The target is the liver-type fatty acid-binding protein of the pufferfish Takifugu rubripes, a member of a family of small proteins that carry lipids inside cells. The site of interest spans a helical region and the neighbouring loops and strands, where hydrophobic side chains lie among charged ones.

Target sequence: MSFSGKYQQVSQENFEPFMKAIGLPDEVIQQVKELKSTSEIEQNGNDFKITITTGPKVTVNKFTIGKETEMDTITGEKIKTVFHLDGNKLKVSLKGIESVTELADPNTITMTLGDVVYKTTSKRM

The binder is a nanobody, which starts as: EVQLLESGGGEVQPGGSLRLSCAASGFTISSYIMSWYRQAPGKQREWVSTIISEDMIFYAESVKGRFTISRDNAKNTLYLQMSSLRAEDTAVYYCAATEPAFDGRGTPEYWGQGTLVTVKP

Predicted complex (target, then binder):
């Protein structure tokens, strides 16, 4: 099963409470809450390149399943982590918080963060 | 012990400039969401500006184009460069810091004691 494709975010759940809990001022949240992401995933076996575009910001992550990868946090702090692939679920731990990206059907990915969940749903374009 | 110490306030004439500083200790500002707030006498505290990272900086509409937030990670200090000051900018200015908590459970906010900016009539 392949994650490869371009995806448009169509919904999200708990955005404002989650962003407030991570520490963003309400006024910042109001400025960014209507932005929707597009994601381009290129998967070749265990090698991934994920490009996420949100407004003017573009983030590119390249990684290999099972191998240590360096990522930037929201403040630009660098952390080291490992991506895992469990069937149709791509998993990574971010400062102790699990992110799960699931290929829910051939045209739909979902991403969840944490136990009290921020969730996005994106449709293949 | 986490501390935030603002300085650089004072009296200034309309159209003048001031640079506020917020020296941080007990934490590394590059790991925190850093903000400036202000409170005029008799009014509620008002958000002014936030820096999350060097490419994620936000301003209140009332100060956009006149104020610049920045930080110096080597000095562990947050700045607010204020220009084209107006009477309505008179307020006590506060530095605030929040460590991001990606588990969604919330995080403590840290505040300075404030520095007074007075723009003369």
């Amino acid at each position: 099963m392949s994650f490869s494709g371009k995806y448009q975010q169509v919904s999200q759940e708990n955005f404002e409470p989650f962003m407030k809990a991570i520490g963003l001022p309400d006024e910042v949240i109001q400025q960014v809450k209507e932005l929707k992401s597009t994601s381009e995933i290129e998967q070749n076996g265990n090698d991934f390149k994920i490009t996420i575009t949100t407004g003017p910001k573009v983030t590119v992550n390249k990684f290999t399943i099972g191998k240590e990868t360096e990522m930037d946090t929201i403040t630009g702090e660098k952390i080291k982590t490992v991506f895992h692939l469990d069937g149709n679920k791509l998993k990574v731990s971010l400062k102790g918080i699990e992110s799960v990206t699931e290929l829910a059907d051939p045209n739909t990915i979902t991403m969840t963060l944490g136990d009290v969940v921020y969730k996005t749903t994106s449709k293949r374009m | 012990e986490v501390q935030l110490l603002e300085s650089g306030g004072g009296e200034v004439q309309p159209g003048g400039s001031l640079r506020l500083s917020c020296a941080a200790s007990g934490f590394t500002i590059s790991s925190y969401i850093m903000s400036w707030y202000r409170q005029a006498p008799g009014k509620q505290r008002e958000w002014v500006s936030t820096i999350i990272s060097e490419d994620m900086i936000f301003y209140a509409e009332s100060v956009k184009g006149r104020f610049t937030i920045s930080r110096d990670n080597a000095k562990n200090t947050l700045y607010l460069q204020m220009s084209s000051l107006r009477a309505e900018d008179t307020a006590v200015y506060y530095c605030a810091a929040t460590e991001p908590a990606f588990d969604g459970r919330g995080t403590p906010e840290y505040w300075g004691q404030g520095t007074l900016v007075t723009v003369k009539p």

None of these nanobodies has been made or assayed, so every structure and binding outcome is a prediction. Residues are numbered sequentially along each chain, not by an antibody scheme. A script picks the substitutions, and each variant is compared with the parent sequence, the best design so far.

## Variant 1: positions 54, 58, 102

Glu54Asp and Phe58Tyr in CDR2 accompany Phe102Tyr in CDR3. Glu54 has no steady contact, Phe58 rests on target Val28 and Val32, and Phe102 on target Ile74 and Ile97.

The substitutions leave the nanobody a slightly stronger predicted binder, and all three are kept. Both tyrosines retain the old packing, while Tyr102 also reaches target Lys95 and hydrogen-bonds to the backbone of target Ile74. That bond may help, though its effect is not isolated.

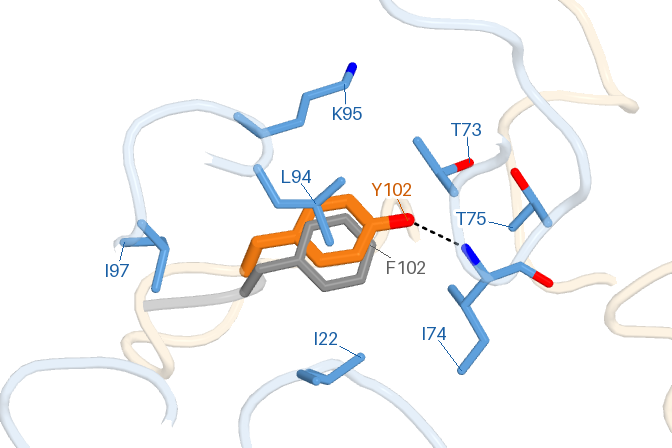
Phe102Tyr, with the old side chain gray, the new one orange, and target residues including Ile74, Lys95 and Ile97 blue. Throughout, dashed lines are the polar contacts of just the one model drawn; the text follows the consensus of the predictions, so the two can differ.

## Variant 2: positions 33, 56

Ile33Thr changes a CDR1 residue lying against target Gly23, and Met56Gln a CDR2 residue against target Lys57.

The pair is predicted to weaken binding greatly. Both new residues form hydrogen bonds, but binder Asp55 loses its salt bridge to target Lys57. Polar groups pay a price for shedding water, so these bonds may be a poor trade for hydrophobic packing.

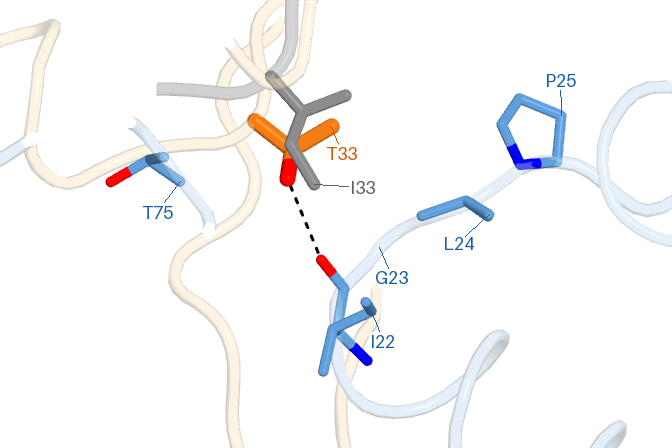
Ile33Thr beside target Ile22, Gly23 and Leu24.

## Variant 3: positions 102, 103, 106

Tyr102Lys, Asp103Leu and Gly106Phe all fall in CDR3. Tyr102 bonds to target Ile74, Asp103 touches target Ile97, and Gly106 grazes target Ala21.

The modelled interface becomes neither stronger nor weaker, so the parent sequence stays. Lys102 still touches target Ile97, and Leu103 finds target Phe18 and Val116, perhaps offsetting the lost ring.

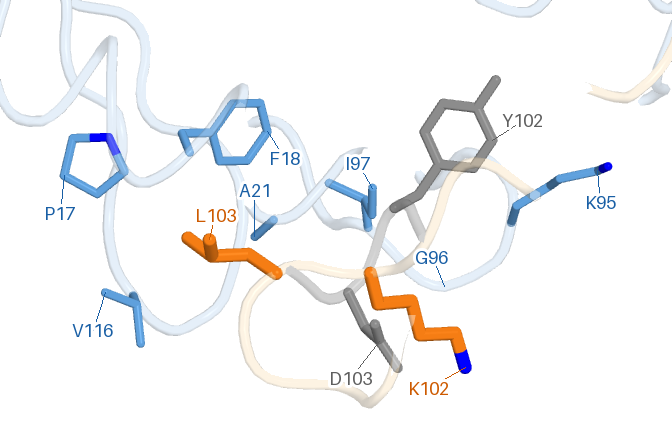
Tyr102Lys and Asp103Leu with target Phe18, Ile97 and Val116.

## Variant 4: positions 55, 58, 98

Next come Asp55Gly, Tyr58Phe and, in CDR3, Thr98Ile. Asp55 pairs with target Lys57, Tyr58 covers target Val28 and Val32, and Thr98 brushes target Ile22 and Gly23.

The resulting interface is predicted to be less stable. Phe58 keeps the valine contacts and Ile98 meets target Gly23, but the salt bridge disappears, as does binder Ile33's contact with that glycine. Either loss, or the missing tyrosine hydroxyl, could be responsible.

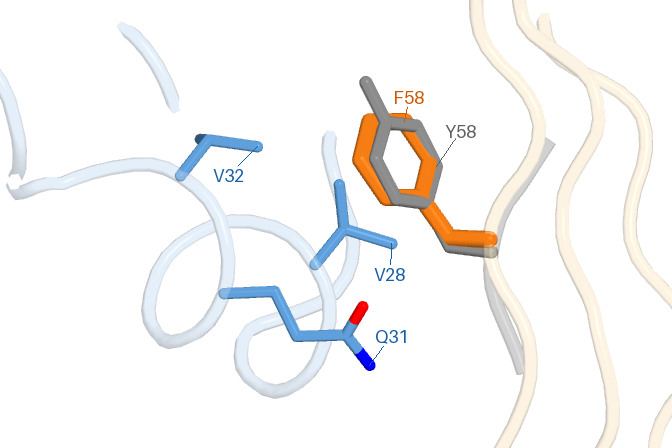
Tyr58Phe with target Val28, Gln31 and Val32.

## Variant 5: positions 52, 103, 106

Ile52Leu alters a CDR2 residue nestled against target Leu24, Ile74 and Thr75. Asp103Tyr and Gly106Pro replace residues that touch target Ile97 and skim target Ala21, respectively.

These substitutions make a stronger predicted binder, which becomes the parent sequence. Leu52 makes little contact and the Asp55 salt bridge goes, but binder Ser53 gains a backbone-to-backbone hydrogen bond with target Thr75, and Tyr103 meets target Phe18. CDR2 may be settling into a better position, while Pro106, with no steady contact, may stiffen CDR3.

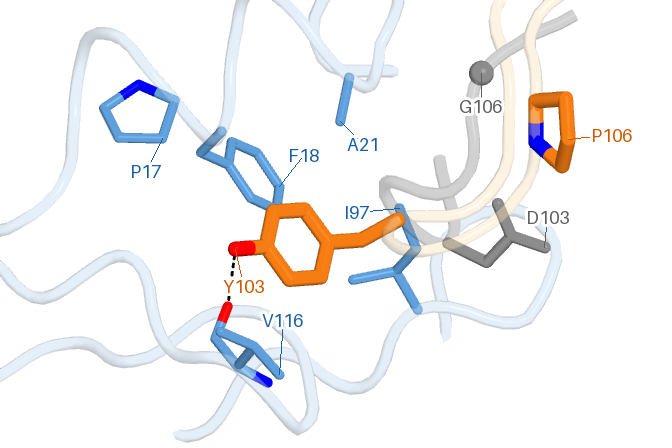
Asp103Tyr and Gly106Pro with target Phe18, Ala21 and Ile97.

## Variant 6: positions 31, 55, 103

This variant combines Ser31Thr, Asp55Gly and Tyr103Gly. Ser31 in CDR1 hydrogen-bonds to target Glu77, Asp55 now has no regular partner, and Tyr103 touches target Phe18.

The set has essentially no effect on predicted binding and is not kept. Thr31 loses the hydrogen bond and Gly103 hardly reaches the target, suggesting that neither old contact is essential.

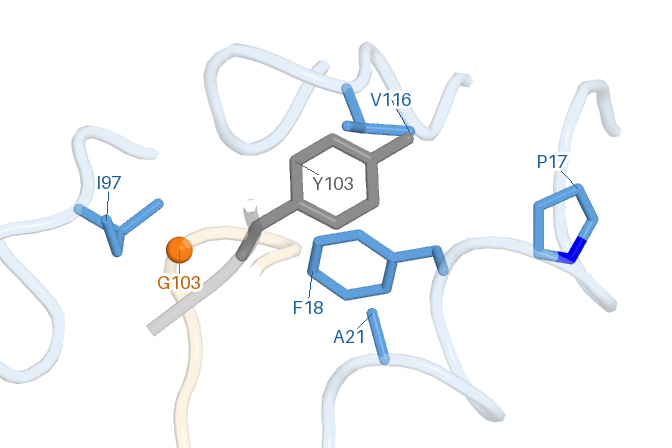
Tyr103Gly with target Phe18 and Ile97.

## Variant 7: positions 53, 98

Ser53Tyr and Thr98Tyr introduce two rings. Ser53 bonds to target Thr75 and lies along target Gly76 and Glu77, while Thr98 sits on target Gly23.

Under these substitutions, the computed interface becomes much weaker. Both tyrosines touch the target, but the backbone bond at 53 is gone, and binder Ile33, Thr50 and Met56 each lose a contact. The added bulk probably shifts the nanobody out of position.

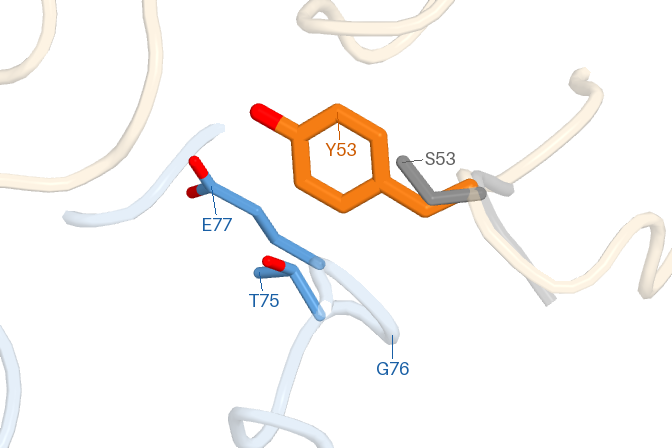
Ser53Tyr beside target Thr75, Gly76 and Glu77.

## Variant 8: positions 31, 32, 107

Ser31Thr returns with Tyr32Gly in CDR1 and Thr107Pro in CDR3. Ser31 bonds to target Glu77, Tyr32 has no lasting contact, and Thr107 bonds to the backbone of target Ala21.

The interface is expected to be about as stable as before, and the parent sequence stands. Pro107 settles against target Ile22 and Gly23, possibly balancing the two lost hydrogen bonds.

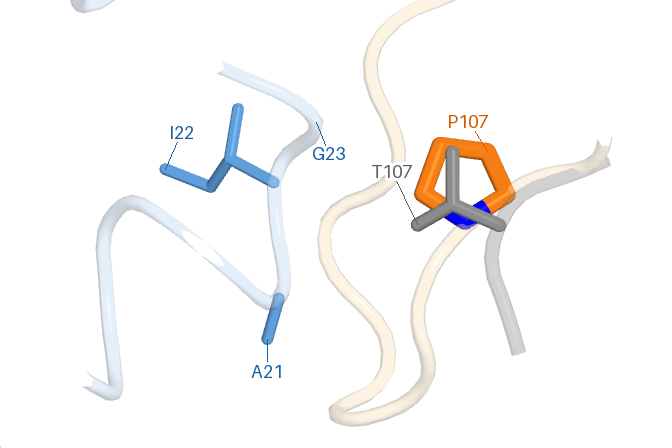
Thr107Pro with target Ala21, Ile22 and Gly23.

## Variant 9: positions 33, 98

Ile33Asn and Thr98Gln put amides in place of two residues touching target Gly23. Ile33 also contacts target Leu24 and Thr75.

The pair leaves the nanobody a far weaker predicted binder. Asn33 trades its packing for a hydrogen bond to the backbone of target Gly23, and Gln98 stays against that glycine. As in variant 2, position 33 seems to need a hydrophobic side chain, though it changes alone in neither.

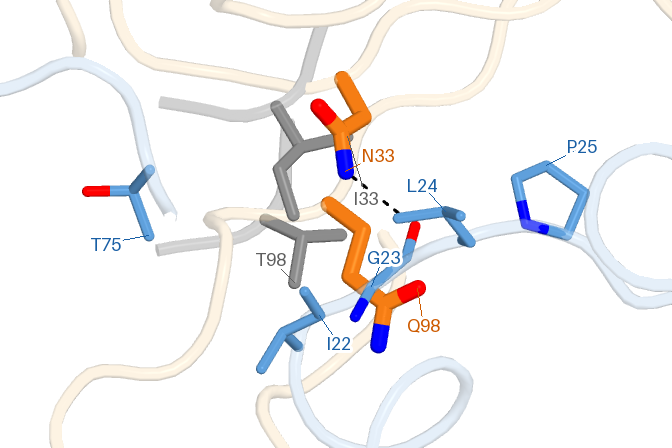
Ile33Asn and Thr98Gln with target Gly23, Leu24 and Thr75.

## Variant 10: positions 103, 107

Tyr103Asp restores the original aspartate, and Thr107Pro appears again. The outgoing residues touch target Phe18 and bond to target Ala21, respectively.

Together they slightly improve predicted binding, and both are carried forward. Asp103 has no steady contact, Pro107 lies on target Ile22 and Gly23, and binder Tyr102 also reaches that isoleucine. This nonpolar packing may help, although the same proline brings no net gain in variant 8.

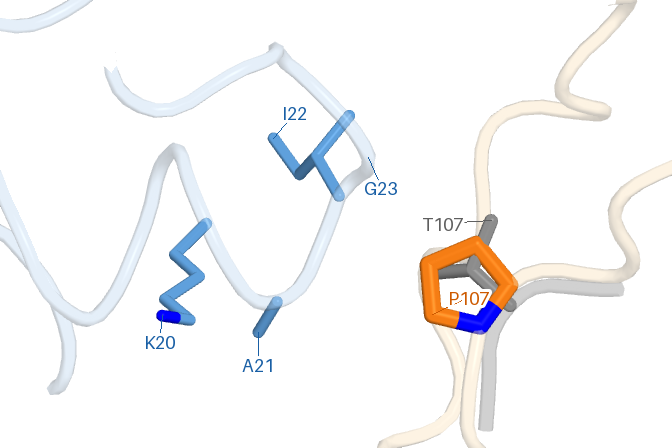
Thr107Pro with target residues Lys20 through Gly23.

## Variant 11: positions 54, 59, 100

The substitutions are Asp54Tyr and Tyr59Leu in CDR2 and Pro100Leu in CDR3. Asp54 now forms a salt bridge with target Lys57, the Tyr59 backbone bonds to target Gln31, and Pro100 touches target Thr75.

The modelled interface becomes weaker. Leu59 keeps its backbone bond and Leu100 finds new packing, but Tyr54 has no steady contact and binder Ser53 loses its backbone bond. The lost charge pair is one plausible cause.

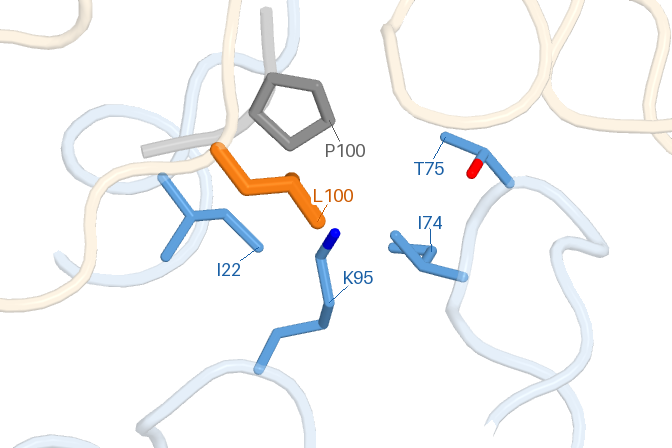
Pro100Leu with target Ile22, Ile74, Thr75 and Lys95.

## Variant 12: positions 52, 54, 56

Leu52Trp, Asp54Tyr and Met56Trp add three aromatics to CDR2. Leu52 only grazes target Thr75, while Asp54 and Met56 both engage target Lys57.

The interface afterwards is predicted to be far less stable. Both tryptophans find packing and binder Asp55 takes over the salt bridge, but CDR1 loses contacts with target Thr75 and Glu77. The large rings may fit only by displacing that loop.

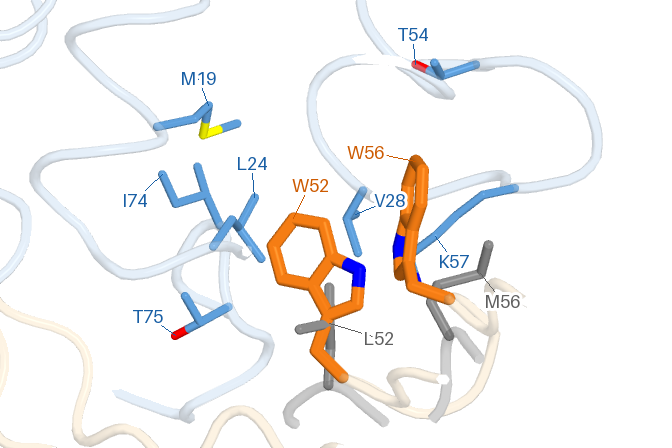
Leu52Trp and Met56Trp with target Leu24, Thr54, Lys57 and Ile74.

## Variant 13: positions 58, 102

Tyr58Phe and Tyr102Phe each remove a hydroxyl. Tyr58 rests on target Val28 and Val32, and Tyr102 on target Ile22, Lys95 and Ile97.

The result is a weaker predicted binder. Both rings keep their partners, though binder Ser31 leaves target Glu77. At least one hydroxyl appears useful, but the local contacts do not explain why.

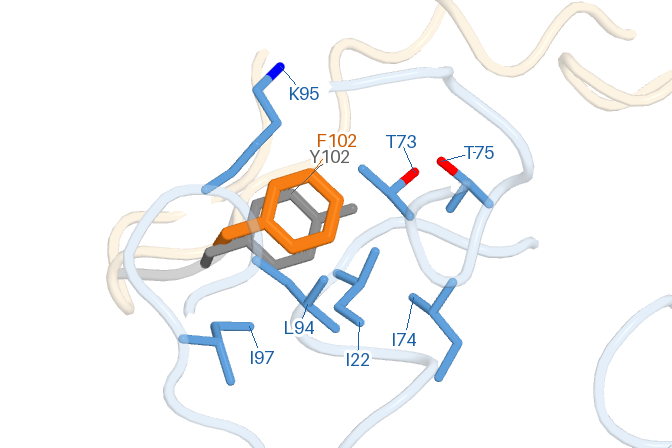
Tyr102Phe with target Ile22, Thr73, Lys95 and Ile97.

## Variant 14: positions 28, 99, 109

Thr28Asn in CDR1 joins Glu99Asp and Glu109Thr in CDR3. Glu99 brushes target Ile22, and the other two have no consistent contact.

Predicted binding is about unchanged, and the parent sequence remains. Asp99 forms a salt bridge with target Lys95 but also approaches target Glu77, so attraction and repulsion may cancel.

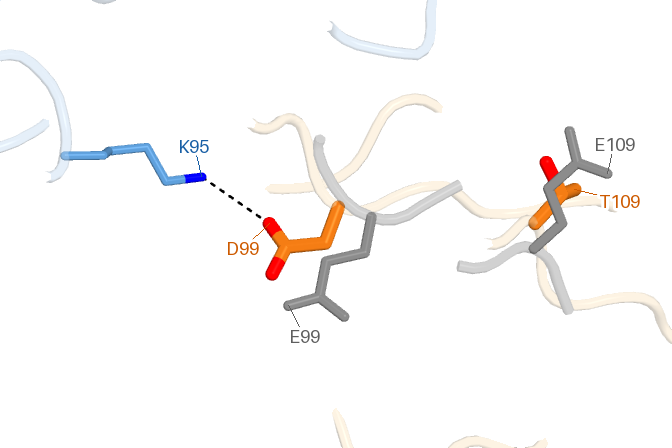
Glu99Asp and Glu109Thr with target Lys95.

## Variant 15: positions 52, 54, 100

Leu52Asp, Asp54Arg and Pro100Gln rearrange charge and polarity. Asp54 pairs with target Lys57, while Pro100 and, faintly, Leu52 touch target Thr75.

Under these substitutions, the interface is expected to weaken. Asp52 picks up the salt bridge, and Arg54 and Gln100 add several hydrogen bonds, while binder Ser31 loses target Glu77. The cost of burying polar groups may outweigh the new bonds.

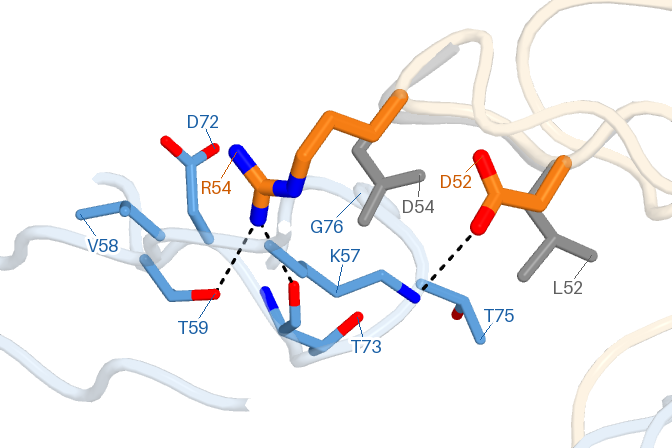
Asp54Arg and Leu52Asp with target Lys57, Thr59, Thr73 and Thr75.

## Variant 16: positions 53, 103

Ser53Ala and Asp103Gly trim two side chains. Ser53 lies along target Thr75 to Glu77, and Asp103 has no steady partner.

The computed interface is about as stable as before, so neither is adopted. Ala53 preserves the bond to target Thr75, presumably because it needs only backbone atoms.

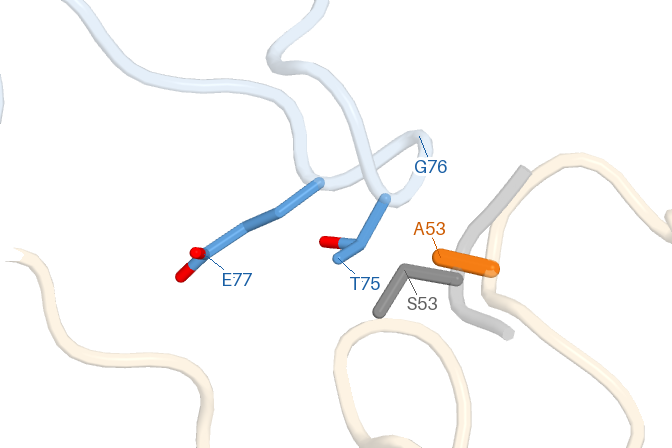
Ser53Ala beside target Thr75, Gly76 and Glu77.

## Variant 17: positions 31, 107

Ser31Thr changes the residue bonded to target Glu77, and Pro107Ala the one lying on target Ile22 and Gly23.

They leave an about equally good predicted binder, which does not replace the parent sequence. Ala107 still touches target Ile22 and forms a backbone bond with target Ala21, perhaps compensating for contacts lost elsewhere.

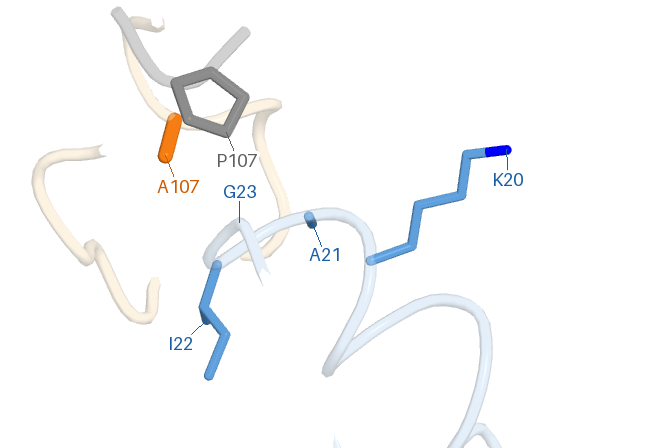
Pro107Ala with target Ala21, Ile22 and Gly23.

## Variant 18: positions 31, 53

Ser31Thr and Ser53Ala replace two serines that both touch target Glu77.

The pair has no appreciable effect on predicted binding and is set aside. Thr31 touches the glutamate without bonding to it, and Ala53 keeps its backbone bond, again suggesting that neither serine is essential.

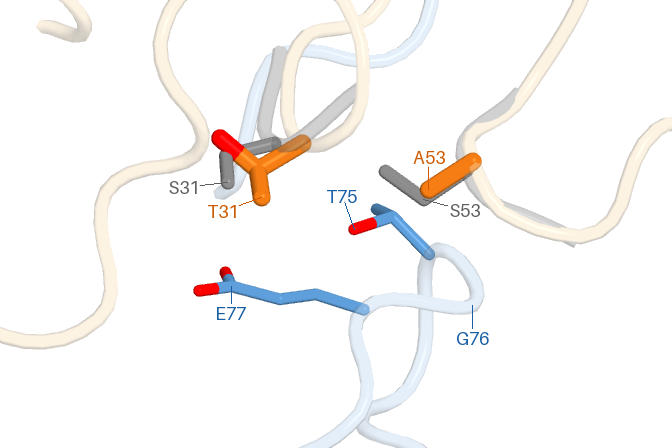
Ser53Ala and Ser31Thr with target Thr75, Gly76 and Glu77.

## Variant 19: positions 32, 53, 107

Tyr32Gly, Ser53Ala and Pro107Ala shrink three residues. Tyr32 has no regular contact, Ser53 bonds to target Thr75, and Pro107 covers target Ile22 and Gly23.

The modelled interface becomes neither stronger nor weaker, and the parent sequence is retained. Both alanines make backbone bonds to the target, which may be why small side chains suffice.

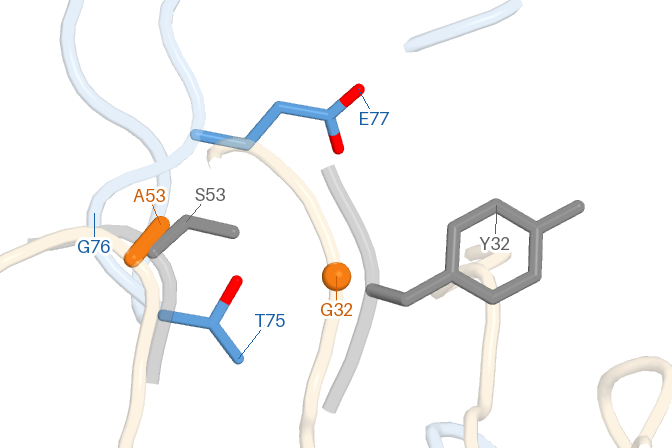
Ser53Ala and Tyr32Gly with target Thr75, Gly76 and Glu77.

## What the predictions favor

The best design is variant 10, whose modelled interface is confident and whose predicted binding is far better than at the start. It carries Ile52Leu, Glu54Asp, Phe58Tyr, Phe102Tyr, Gly106Pro and Thr107Pro.

Final sequence: EVQLLESGGGEVQPGGSLRLSCAASGFTISSYIMSWYRQAPGKQREWVSTILSDDMIYYAESVKGRFTISRDNAKNTLYLQMSSLRAEDTAVYYCAATEPAYDGRPPPEYWGQGTLVTVKP

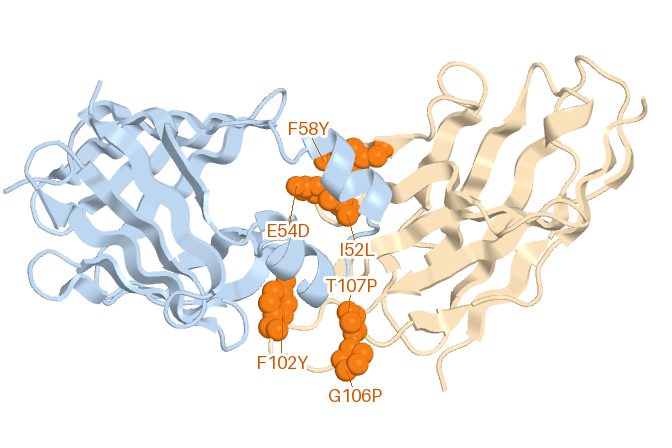
The final complex, with the target pale blue, the binder pale orange, and side chains that differ from the start as orange spheres.

Because substitutions always come in groups, the preferences of single positions are inferences. The predictions favor nonpolar packing over the target's Ile22 to Val32 stretch, supplied by binder Ile33, Tyr58, Pro107 and the unvaried framework residue Trp47. Binder Tyr102 extends this cover to target Lys95 and Ile97. Tyrosines at 58 and 102 fare better than a pair of phenylalanines, although one combination tolerates lysine at 102.

In CDR2, the predictions favor a small residue at 53, serine or alanine, whose backbone can bond to target Thr75, with binder Asp54 and Met56 against target Lys57. Binder positions 31, 32, 103 and 107 look more forgiving.

They disfavor polar replacements for Ile33, larger residues at 98, and bulky aromatics at 52, 53, 54 or 56. Extra hydrogen bonds alone are a poor guide here, since several variants add them while disturbing existing packing and are predicted to bind more weakly.